# Mutating a minibinder against CinA

The target was damage-inducible protein CinA from a Flavobacteriales bacterium, possibly a single domain of it.

Target sequence: MKILPKDLSKILLENKFTISVAESCSAGGISSCICSVPGSSTYFLGGIVAYSNLSKQRDLGVREEDIKKFSEVSDVVAKQMSLGVKRKFNSDFSISTTGYSGPDGLDVGKVFISISNPLETVVKKYDFKGSRQEITNQIIETSLQNLISEIKLFIFSNK

Starting binder sequence: QFYEPIFAKNPQDALKKLKPIGPNDKVFVVATPFDDDDDGDVEYPVILVVLRTKADGSKEKEEHSFKANGEELAEFVKAILARINQ

The two are predicted to dock like this:
Amino acid sequence: MKILPKDLSKILLENKFTISVAESCSAGGISSCICSVPGSSTYFLGGIVAYSNLSKQRDLGVREEDIKKFSEVSDVVAKQMSLGVKRKFNSDFSISTTGYSGPDGLDVGKVFISISNPLETVVKKYDFKGSRQEITNQIIETSLQNLISEIKLFIFSNK
Amino acid sequence: QFYEPIFAKNPQDALKKLKPIGPNDKVFVVATPFDDDDDGDVEYPVILVVLRTKADGSKEKEEHSFKANGEELAEFVKAILARINQ
């Protein structure tokens, strides 16, 4: 875990990229990990914990009809969240998380992680296993690794 | 639209699940950079991405996620290179 925020810092600083974060099921954990690196305010422009459907709509521009049609735990909503936060902070990259961390209910462990780069957006679906805390930890770790991976892929694709 | 990364239990499981690599595919192994404090018990998250070029020229991503220590990662990279040279 602690190595990932340092690796993210290195690639962002080397390339002068900025990031922003929209968190639902990760509950601020991604932002906390990013901020654990001294000097992260250079590239981390901010984040929103959009823990309600109202907050997704009001603060990130998620469309109510898409929440109704697809659920707030969907690729459509995850994409709108990452695009919304990227627009709000004017960052180069953004990441969003929406999903079910449990322990109760159907579809426990179903999570969408969306990353917007300067040109496009990639959404990934996960089925994490474990307790609520284990699922939350997997979301945070996977999100940090996905940020590093998607930034590296963007750099290679645009040389 | 979305895709689902394939979780693997370990590098060997990832190799078992990996579809054949074609001559026009691009392969990326994304891992945490290794620092001086290698103790062999530390597992690092690894993402294998294969950017597949289909016959019509369109692109498709295949992605595998697993954890590996440094020795396992080195052997995994050797195995990937062997598959590319097939």
């Amino acid at each position: 875990m602690k190595i990932l925020p340092k690796d993210l810092s290195k690639i962002l600083l080397e390339n002068k990229f900025t990031i922003s974060v929209a968190e639902s099921c990760s509950a601020g954990g991604i932002s906390s990990c990013i901020c654990s690196v001294p000097g992260s305010s250079t590239y981390f422009l901010g984040g929103i914990v959009a823990y309600s459907n109202l907050s997704k709509q009001r603060d990130l521009g998620v469309r109510e009809e898409d929440i109704k049609k697809f659920s707030e735990v969907s690729d459509v909503v995850a994409k709108q969240m990452s695009l919304g936060v990227k627009r709000k902070f004017n960052s180069d990259f953004s990441i969003s998380t929406t999903g079910y961390s449990g322990p109760d209910g159907l579809d426990v462990g179903k999570v969408f992680i969306s990353i917007s780069n300067p040109l496009e957006t990639v959404v990934k679906k996960y089925d994490f296993k474990g307790s609520r805390q284990e699922i939350t930890n997997q979301i945070i770790e996977t999100s940090l690794q996905n940020l590093i991976s998607e930034i590296k892929l963007f750099i290679f694709s645009n040389k | 639209q979305f895709y689902e990364p394939i979780f693997a239990k370990n590098p060997q499981d990832a190799l078992k699940k990996l579809k054949p690599i074609g001559p026009n595919d691009k392969v990326f192994v994304v891992a945490t950079p290794f620092d001086d404090d290698d103790d062999g018990d530390v597992e690092y998250p690894v993402i294998l991405v294969v950017l597949r070029t289909k016959a019509d020229g369109s692109k498709e991503k295949e992605e595998h996620s697993f954890k590996a220590n440094g020795e396992e990662l080195a052997e995994f990279v050797k195995a990937i290179l062997a598959r590319i040279n097939q």

The complexes described here were modeled, and every binding outcome is a prediction drawn from them rather than a measurement.

## Y3F, F7K and V30I

Together, Y3F, F7K and V30I lowered predicted affinity, and the starting design remained the current lead. In its N-terminal loop, Tyr3 lay against target Val122 and Lys124, with backbone hydrogen bonds to Val123 and Lys125. Binder Phe7 touched target Tyr126 and Phe128, and binder Val30 met target Ser149. The variant could not be placed reliably. Trading an aromatic contact for a charged lysine may have been costly, but no mutation was tested alone.

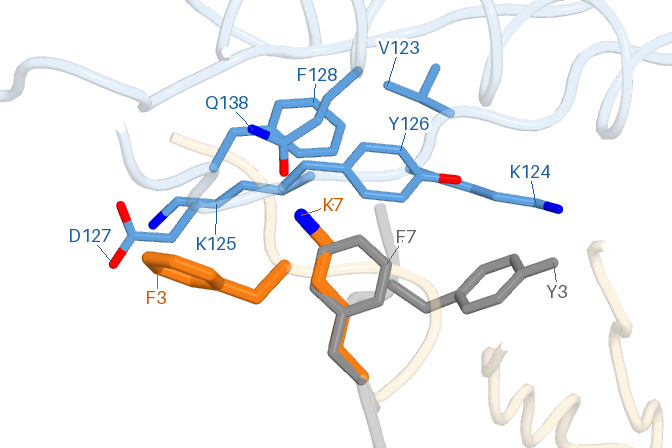
Y3F and F7K laid onto the earlier pose near target Lys124, Tyr126 and Phe128, with old side chains gray, new ones orange and target residues blue. Only one of the repeated predictions is pictured each time, with dashes for its possible hydrogen bonds; the text goes by what most predictions agree on, which may be fewer bonds.

## P5I and Y44F

Predicted affinity fell sharply with P5I and Y44F, and the pair was dropped. Binder Pro5 had rested on target Lys124 and Tyr126, whereas binder Tyr44 had no consistent target contact. No convincing complex emerged. Proline restricts the backbone, so replacing it may have loosened the loop, although an effect of Y44F on the fold could not be excluded.

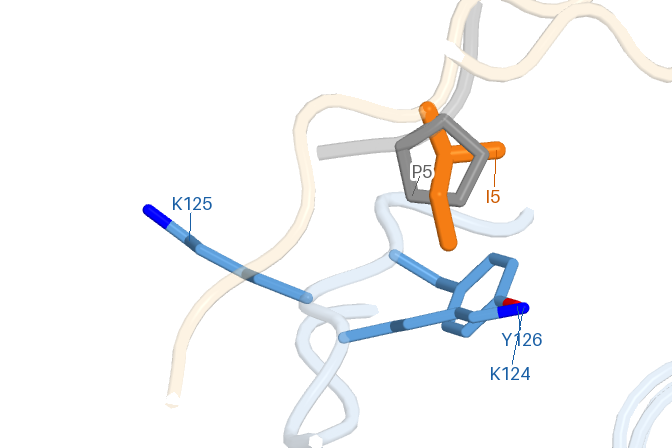
P5I laid onto the earlier pose beside target Lys124, Lys125 and Tyr126.

## F2L, F7W and A31Q

The combination of F2L, F7W and A31Q was predicted to be very damaging. Binder Phe2 had fitted against target Asp75, Phe112, Val123 and Lys125. Leucine removed its flat ring, tryptophan enlarged binder position 7, and glutamine added length where binder Ala31 had grazed target Lys152. With the variant's position uncertain, the cause stayed unresolved.

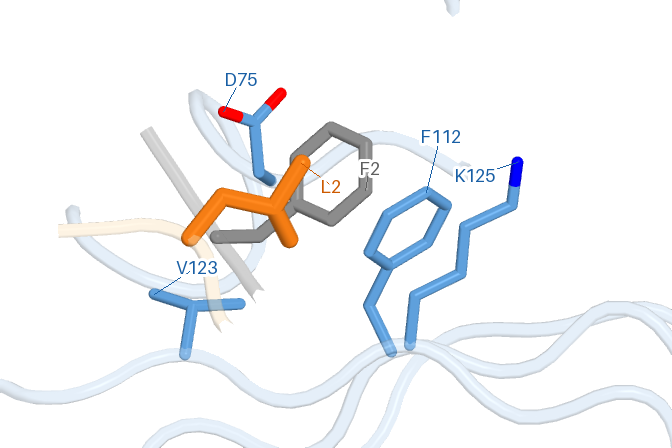
F2L among target Asp75, Phe112, Val123 and Lys125.

## E4S

E4S left predicted affinity essentially unchanged and was not adopted. Binder Glu4 had leaned on target Lys125, and serine hydrogen-bonded to that residue's backbone instead. Binder Gln1 also exchanged its hydrogen bond to target Asp75 for backbone pairing with Thr121 and Val123. These gains and losses may have balanced, suggesting that position 4 did not require a negative charge.

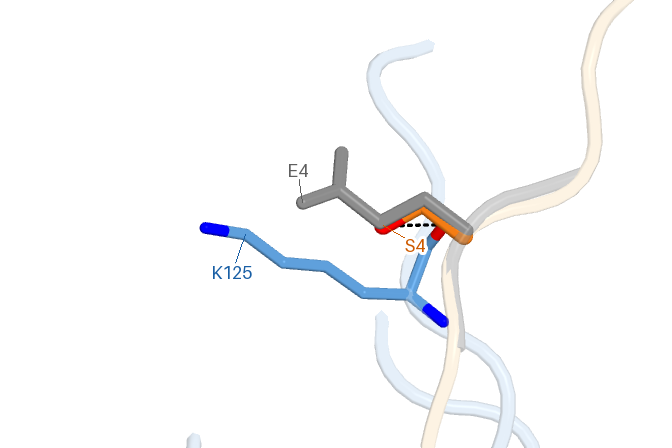
E4S next to target Lys125.

## A31V and V49E

A steep drop in predicted affinity followed A31V and V49E. Binder Val49, on the third strand, had touched target Leu153, and binder Ala31 had only brushed target Lys152. The variant lacked a dependable pose. A carboxylate beside leucine could be costly because it would lose water without gaining a partner, though the added bulk at position 31 may also have mattered.

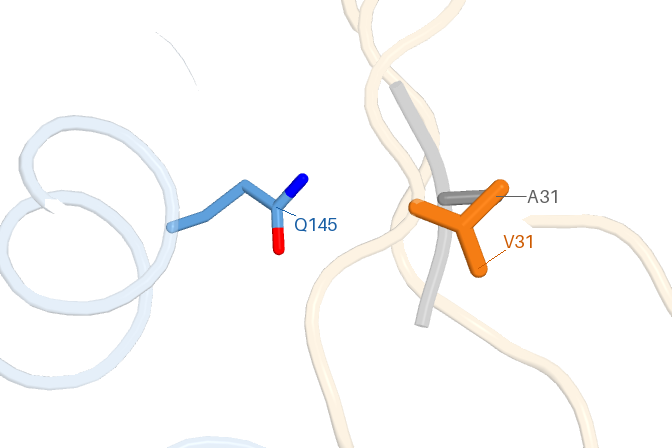
A31V laid onto the earlier pose near target Gln145.

## F28E and K61I

F28E with K61I was predicted to be damaging. Binder Phe28 had covered target Leu153 and Phe156, while binder Lys61 had formed a salt bridge with target Glu150. The mutations put charge against a hydrophobic patch and removed charge from an ion pair. Either could explain the loss, and no reliable complex was obtained.

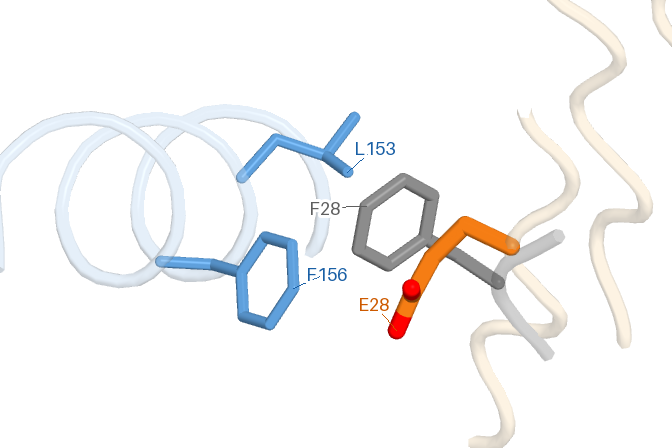
F28E facing target Leu153 and Phe156.

## F2M and E63Q

The variant carrying F2M and E63Q lost much of its predicted affinity. Methionine replaced the binder ring that had lain against target Phe112 and its neighbors. Glutamine removed binder Glu63's salt bridge with target Lys124, along with its possible repulsion from target Glu150. The binding mode became uncertain, and the two effects could not be separated.

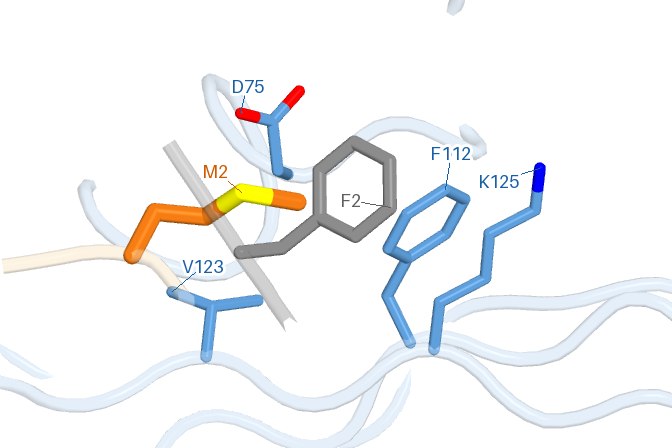
F2M beside target Asp75, Phe112, Val123 and Lys125.

## Q1L, E4I and E63Q

Predicted affinity fell a long way with Q1L, E4I and E63Q. Binder Gln1 had bonded to target Asp75 through its backbone, which leucine could in principle also do. The other mutations removed acidic groups near target Lys125 and Lys124. No trustworthy pose resulted. Both variants containing E63Q had fared badly, which hinted that its salt bridge mattered without proving it.

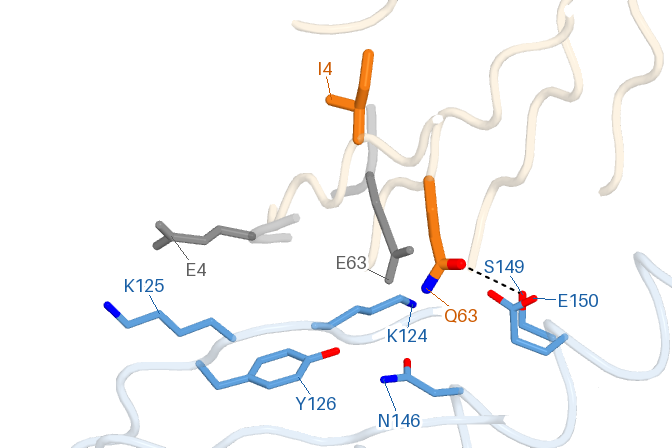
E63Q and E4I near target Lys124, Lys125 and Glu150.

## P45L

P45L was predicted to be advantageous, and this variant became the current lead. On the binder's third strand, leucine touched the same target residues as proline had, Leu4 and Gln145, while binder Lys67 lost its salt bridge with target Glu141. The contacts alone did not explain the gain. Leucine may have filled the space better or suited the strand, since it supplies the backbone NH that proline lacks.

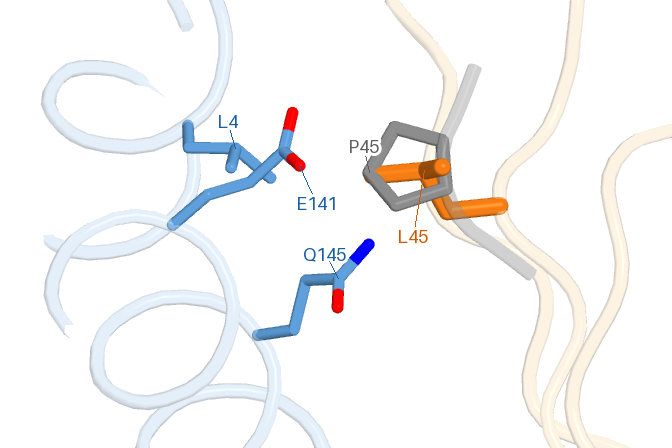
P45L near target Leu4, Glu141 and Gln145.

## F28Y

Adding a hydroxyl through F28Y cut predicted affinity sharply. Tyrosine still lay on target Leu153 and Phe156, but binder Phe7 lost target Phe128 and binder Thr32 lost target Asp7. Binder Gln1 also switched its hydrogen bond from target Asp75 to Val123. These scattered changes suggested that the longer, polar-tipped ring fitted poorly and shifted the binder.

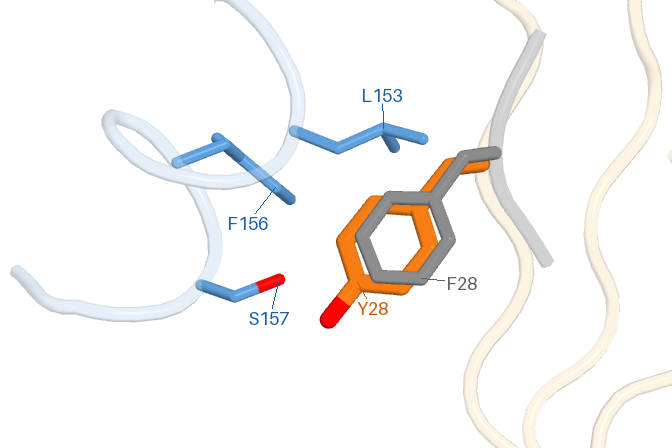
F28Y beside target Leu153, Phe156 and Ser157.

## E4L, T32Q and V49D

E4L, T32Q and V49D together were predicted to be severely damaging. In the current lead, binder Glu4 touched target Lys125, binder Thr32 met target Leu4 and Asp7, and binder Val49 skimmed target Leu153. The variant had no well-defined placement. For a second time an acid at position 49 accompanied a large loss, consistent with a need for a nonpolar residue, though other mutations were present in both cases.

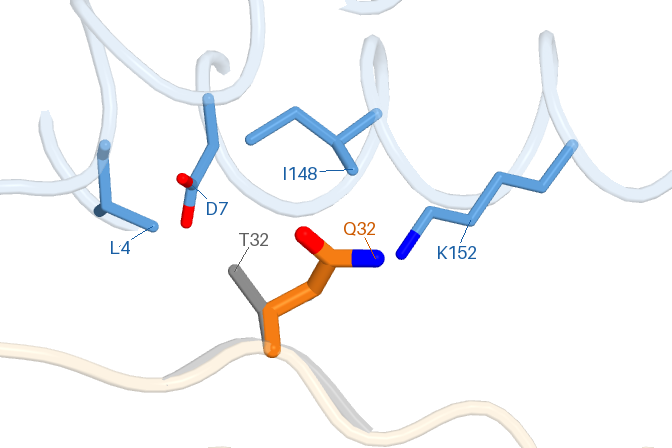
T32Q laid onto the earlier pose among target Leu4, Asp7, Ile148 and Lys152.

## P33I and F34Y

Predicted affinity rose with P33I and F34Y, and both were carried forward. On the binder's second strand, Pro33 had lightly touched target Ile3 and Asp7, and isoleucine extended this faint contact to Leu4. Binder Phe34 had grazed target Ile3, whereas tyrosine lay against target Glu141 and hydrogen-bonded to it. A hydroxyl suits a carboxylate partner and isoleucine suits a strand, so either mutation could have helped.

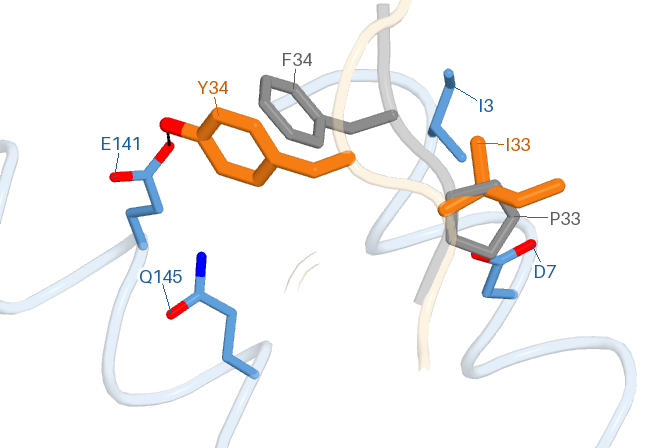
F34Y and P33I near target Ile3, Asp7 and Glu141.

## F2H, A31P and T32L

The trio F2H, A31P and T32L was predicted to be advantageous and gave the next lead. Binder His2 kept all of phenylalanine's contacts and added a hydrogen bond to target Asp75. Unlike the leucine and methionine tried earlier, histidine offered both a flat ring and a polar nitrogen. Binder Leu32 retained threonine's contact with target Ile148 and also reached Gln145, while binder Pro31 only brushed target Lys152, where alanine had made a backbone hydrogen bond.

Elsewhere, binder Glu4 gained a salt bridge with target Lys125, and binder Tyr34 lost its hold on target Glu141. The benefit could be assigned only to the set.

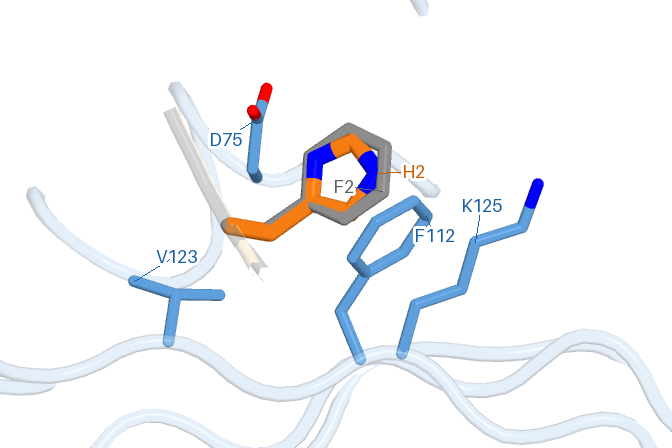
F2H among target Asp75, Phe112, Val123 and Lys125.

## P5K

P5K alone brought a large fall in predicted affinity, so the current lead kept its proline. That residue had nestled against target Lys124 and Tyr126, and without it no credible complex formed. Lysine may have been repelled by the target's nearby lysines. However, uncharged isoleucine had also appeared in a poor variant, so loss of proline's compact, rigid shape was the explanation that fitted both.

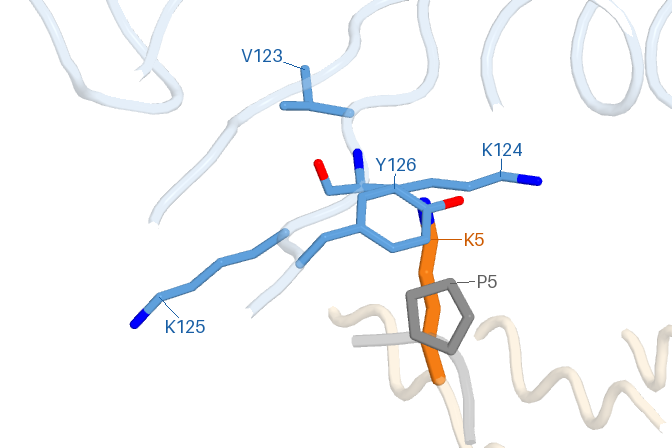
P5K laid onto the earlier pose beside target Lys124, Lys125 and Tyr126.

## E4K, I33V and D38E

The variant with E4K, I33V and D38E was predicted to bind far more weakly. Binder Glu4 had paired with target Lys125, while binder Ile33 scarcely reached target Ile3 and binder Asp38 made no lasting contact. The new pose was unreliable. Charge reversal was the likeliest cause, since it would turn attraction into repulsion, something the tolerated serine had not done.

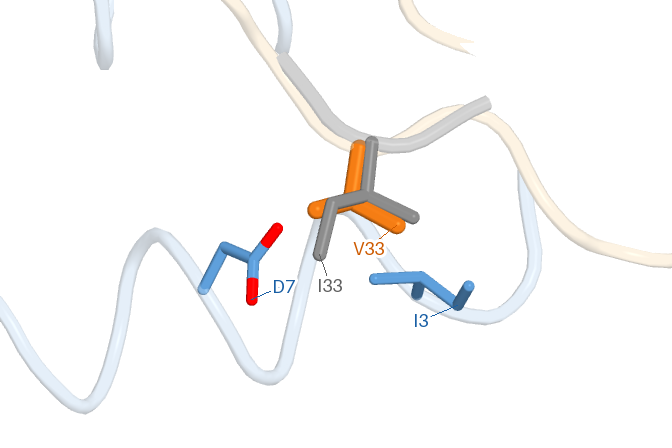
I33V laid onto the earlier pose near target Ile3 and Asp7.

## Y3F, V30I and K61R

With Y3F, V30I and K61R, predicted affinity rose, and the variant became the current lead. Binder Phe3 preserved tyrosine's side-chain contacts and backbone hydrogen bonds. Binder Ile30, one carbon larger than valine, reached target Lys152 and Leu153 as well as Ser149. Binder Lys61 had by now only faint contacts, but arginine lay on target Val122 and formed a salt bridge with Glu150, despite approaching the positive Lys124.

Y3F and V30I had earlier accompanied F7K in a damaging variant. That cast suspicion on F7K, although the rest of the binder had since changed too.

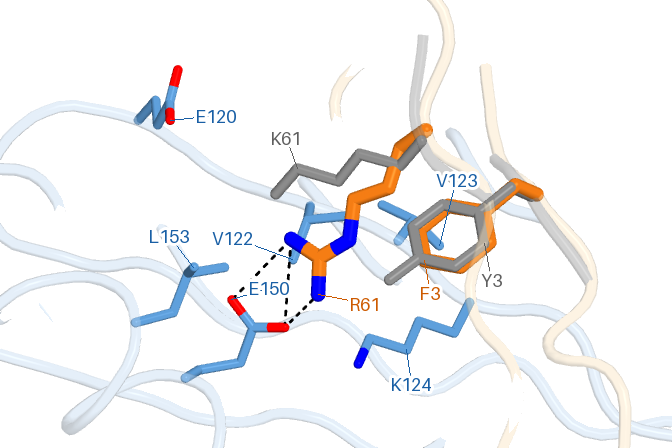
Y3F and K61R near target Val122, Lys124 and Glu150.

## Y34K, D36E and S65V

Y34K, D36E and S65V were predicted to be tolerated, with no clear gain, and were not kept. Binder Lys34 formed a salt bridge with target Glu141, which tyrosine had been only grazing. Binder Glu36 gained a contact with target Ile3, and binder position 65 stayed out of steady contact. The additions may have counted for little because water competes well for exposed charged groups.

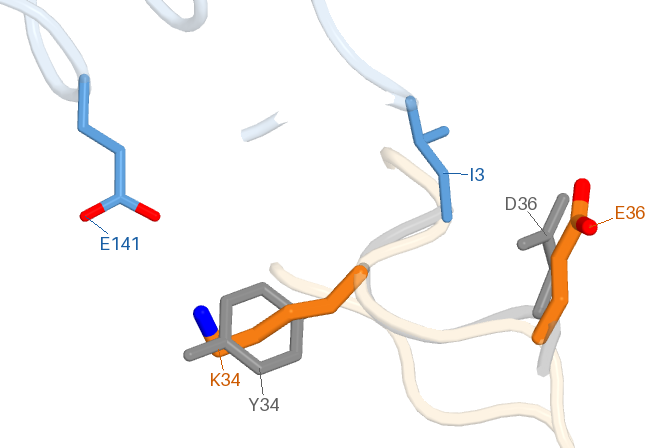
Y34K and D36E near target Glu141 and Ile3.

## F28T

Predicted affinity held steady with F28T, leaving the current lead in place. Threonine still touched target Leu153 and Phe156, while binder Lys26 gained a hydrogen bond to target Ser157 and binder Ile33 settled against target Ile3. These contacts may have offset the lost ring. Given the earlier glutamate and tyrosine variants, position 28 appeared to accept a smaller neutral residue more readily than a charged or longer one.

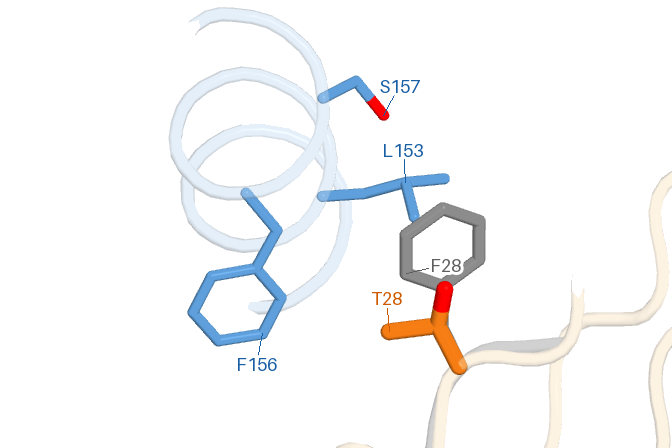
F28T beside target Leu153, Phe156 and Ser157.

## What the predictions favor against CinA

The best design carried F2H, Y3F, V30I, A31P, T32L, P33I, F34Y, P45L and K61R. It had a confidently modeled interface and was predicted to bind far better than the starting design.

Final binder sequence: QHFEPIFAKNPQDALKKLKPIGPNDKVFVIPLIYDDDDDGDVEYLVILVVLRTKADGSKEREEHSFKANGEELAEFVKAILARINQ

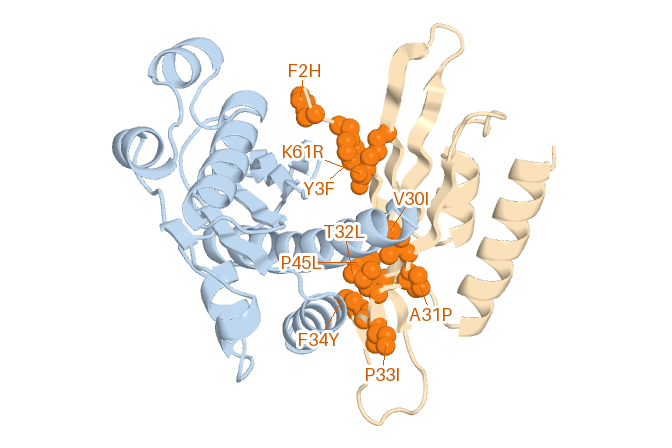
The final complex, with the target pale blue, the binder pale orange and side chains that differ from the start shown as orange spheres.

The predictions favored a binder loop paired, through the backbone of position 3, with the target strand at Val123 and Lys125. Position 2 suited a ring that could also hydrogen-bond to target Asp75, and position 3 accepted phenylalanine or tyrosine. Position 4 took glutamate or serine, while Pro5 and Phe7 supplied contacts with target Tyr126.

Against the target helix spanning Gln145 to Phe156, the models favored mostly hydrophobic binder residues: Phe28, Ile30, Leu32 and Leu45, with threonine tolerated at 28. Binder Pro31 made a backbone hydrogen bond to target Lys152 in the final model. Binder Arg61 and Glu63 provided opposite charges for target Glu150 and Lys124, whereas a salt bridge to target Glu141 appeared dispensable.

The clearest changes to avoid were P5K and F28Y, each predicted to be very damaging alone. Evidence from combined mutations also argued, less firmly, against lysine at binder positions 4 and 7, acids at 28 and 49, and removing the ring at 2 or the charge at 63.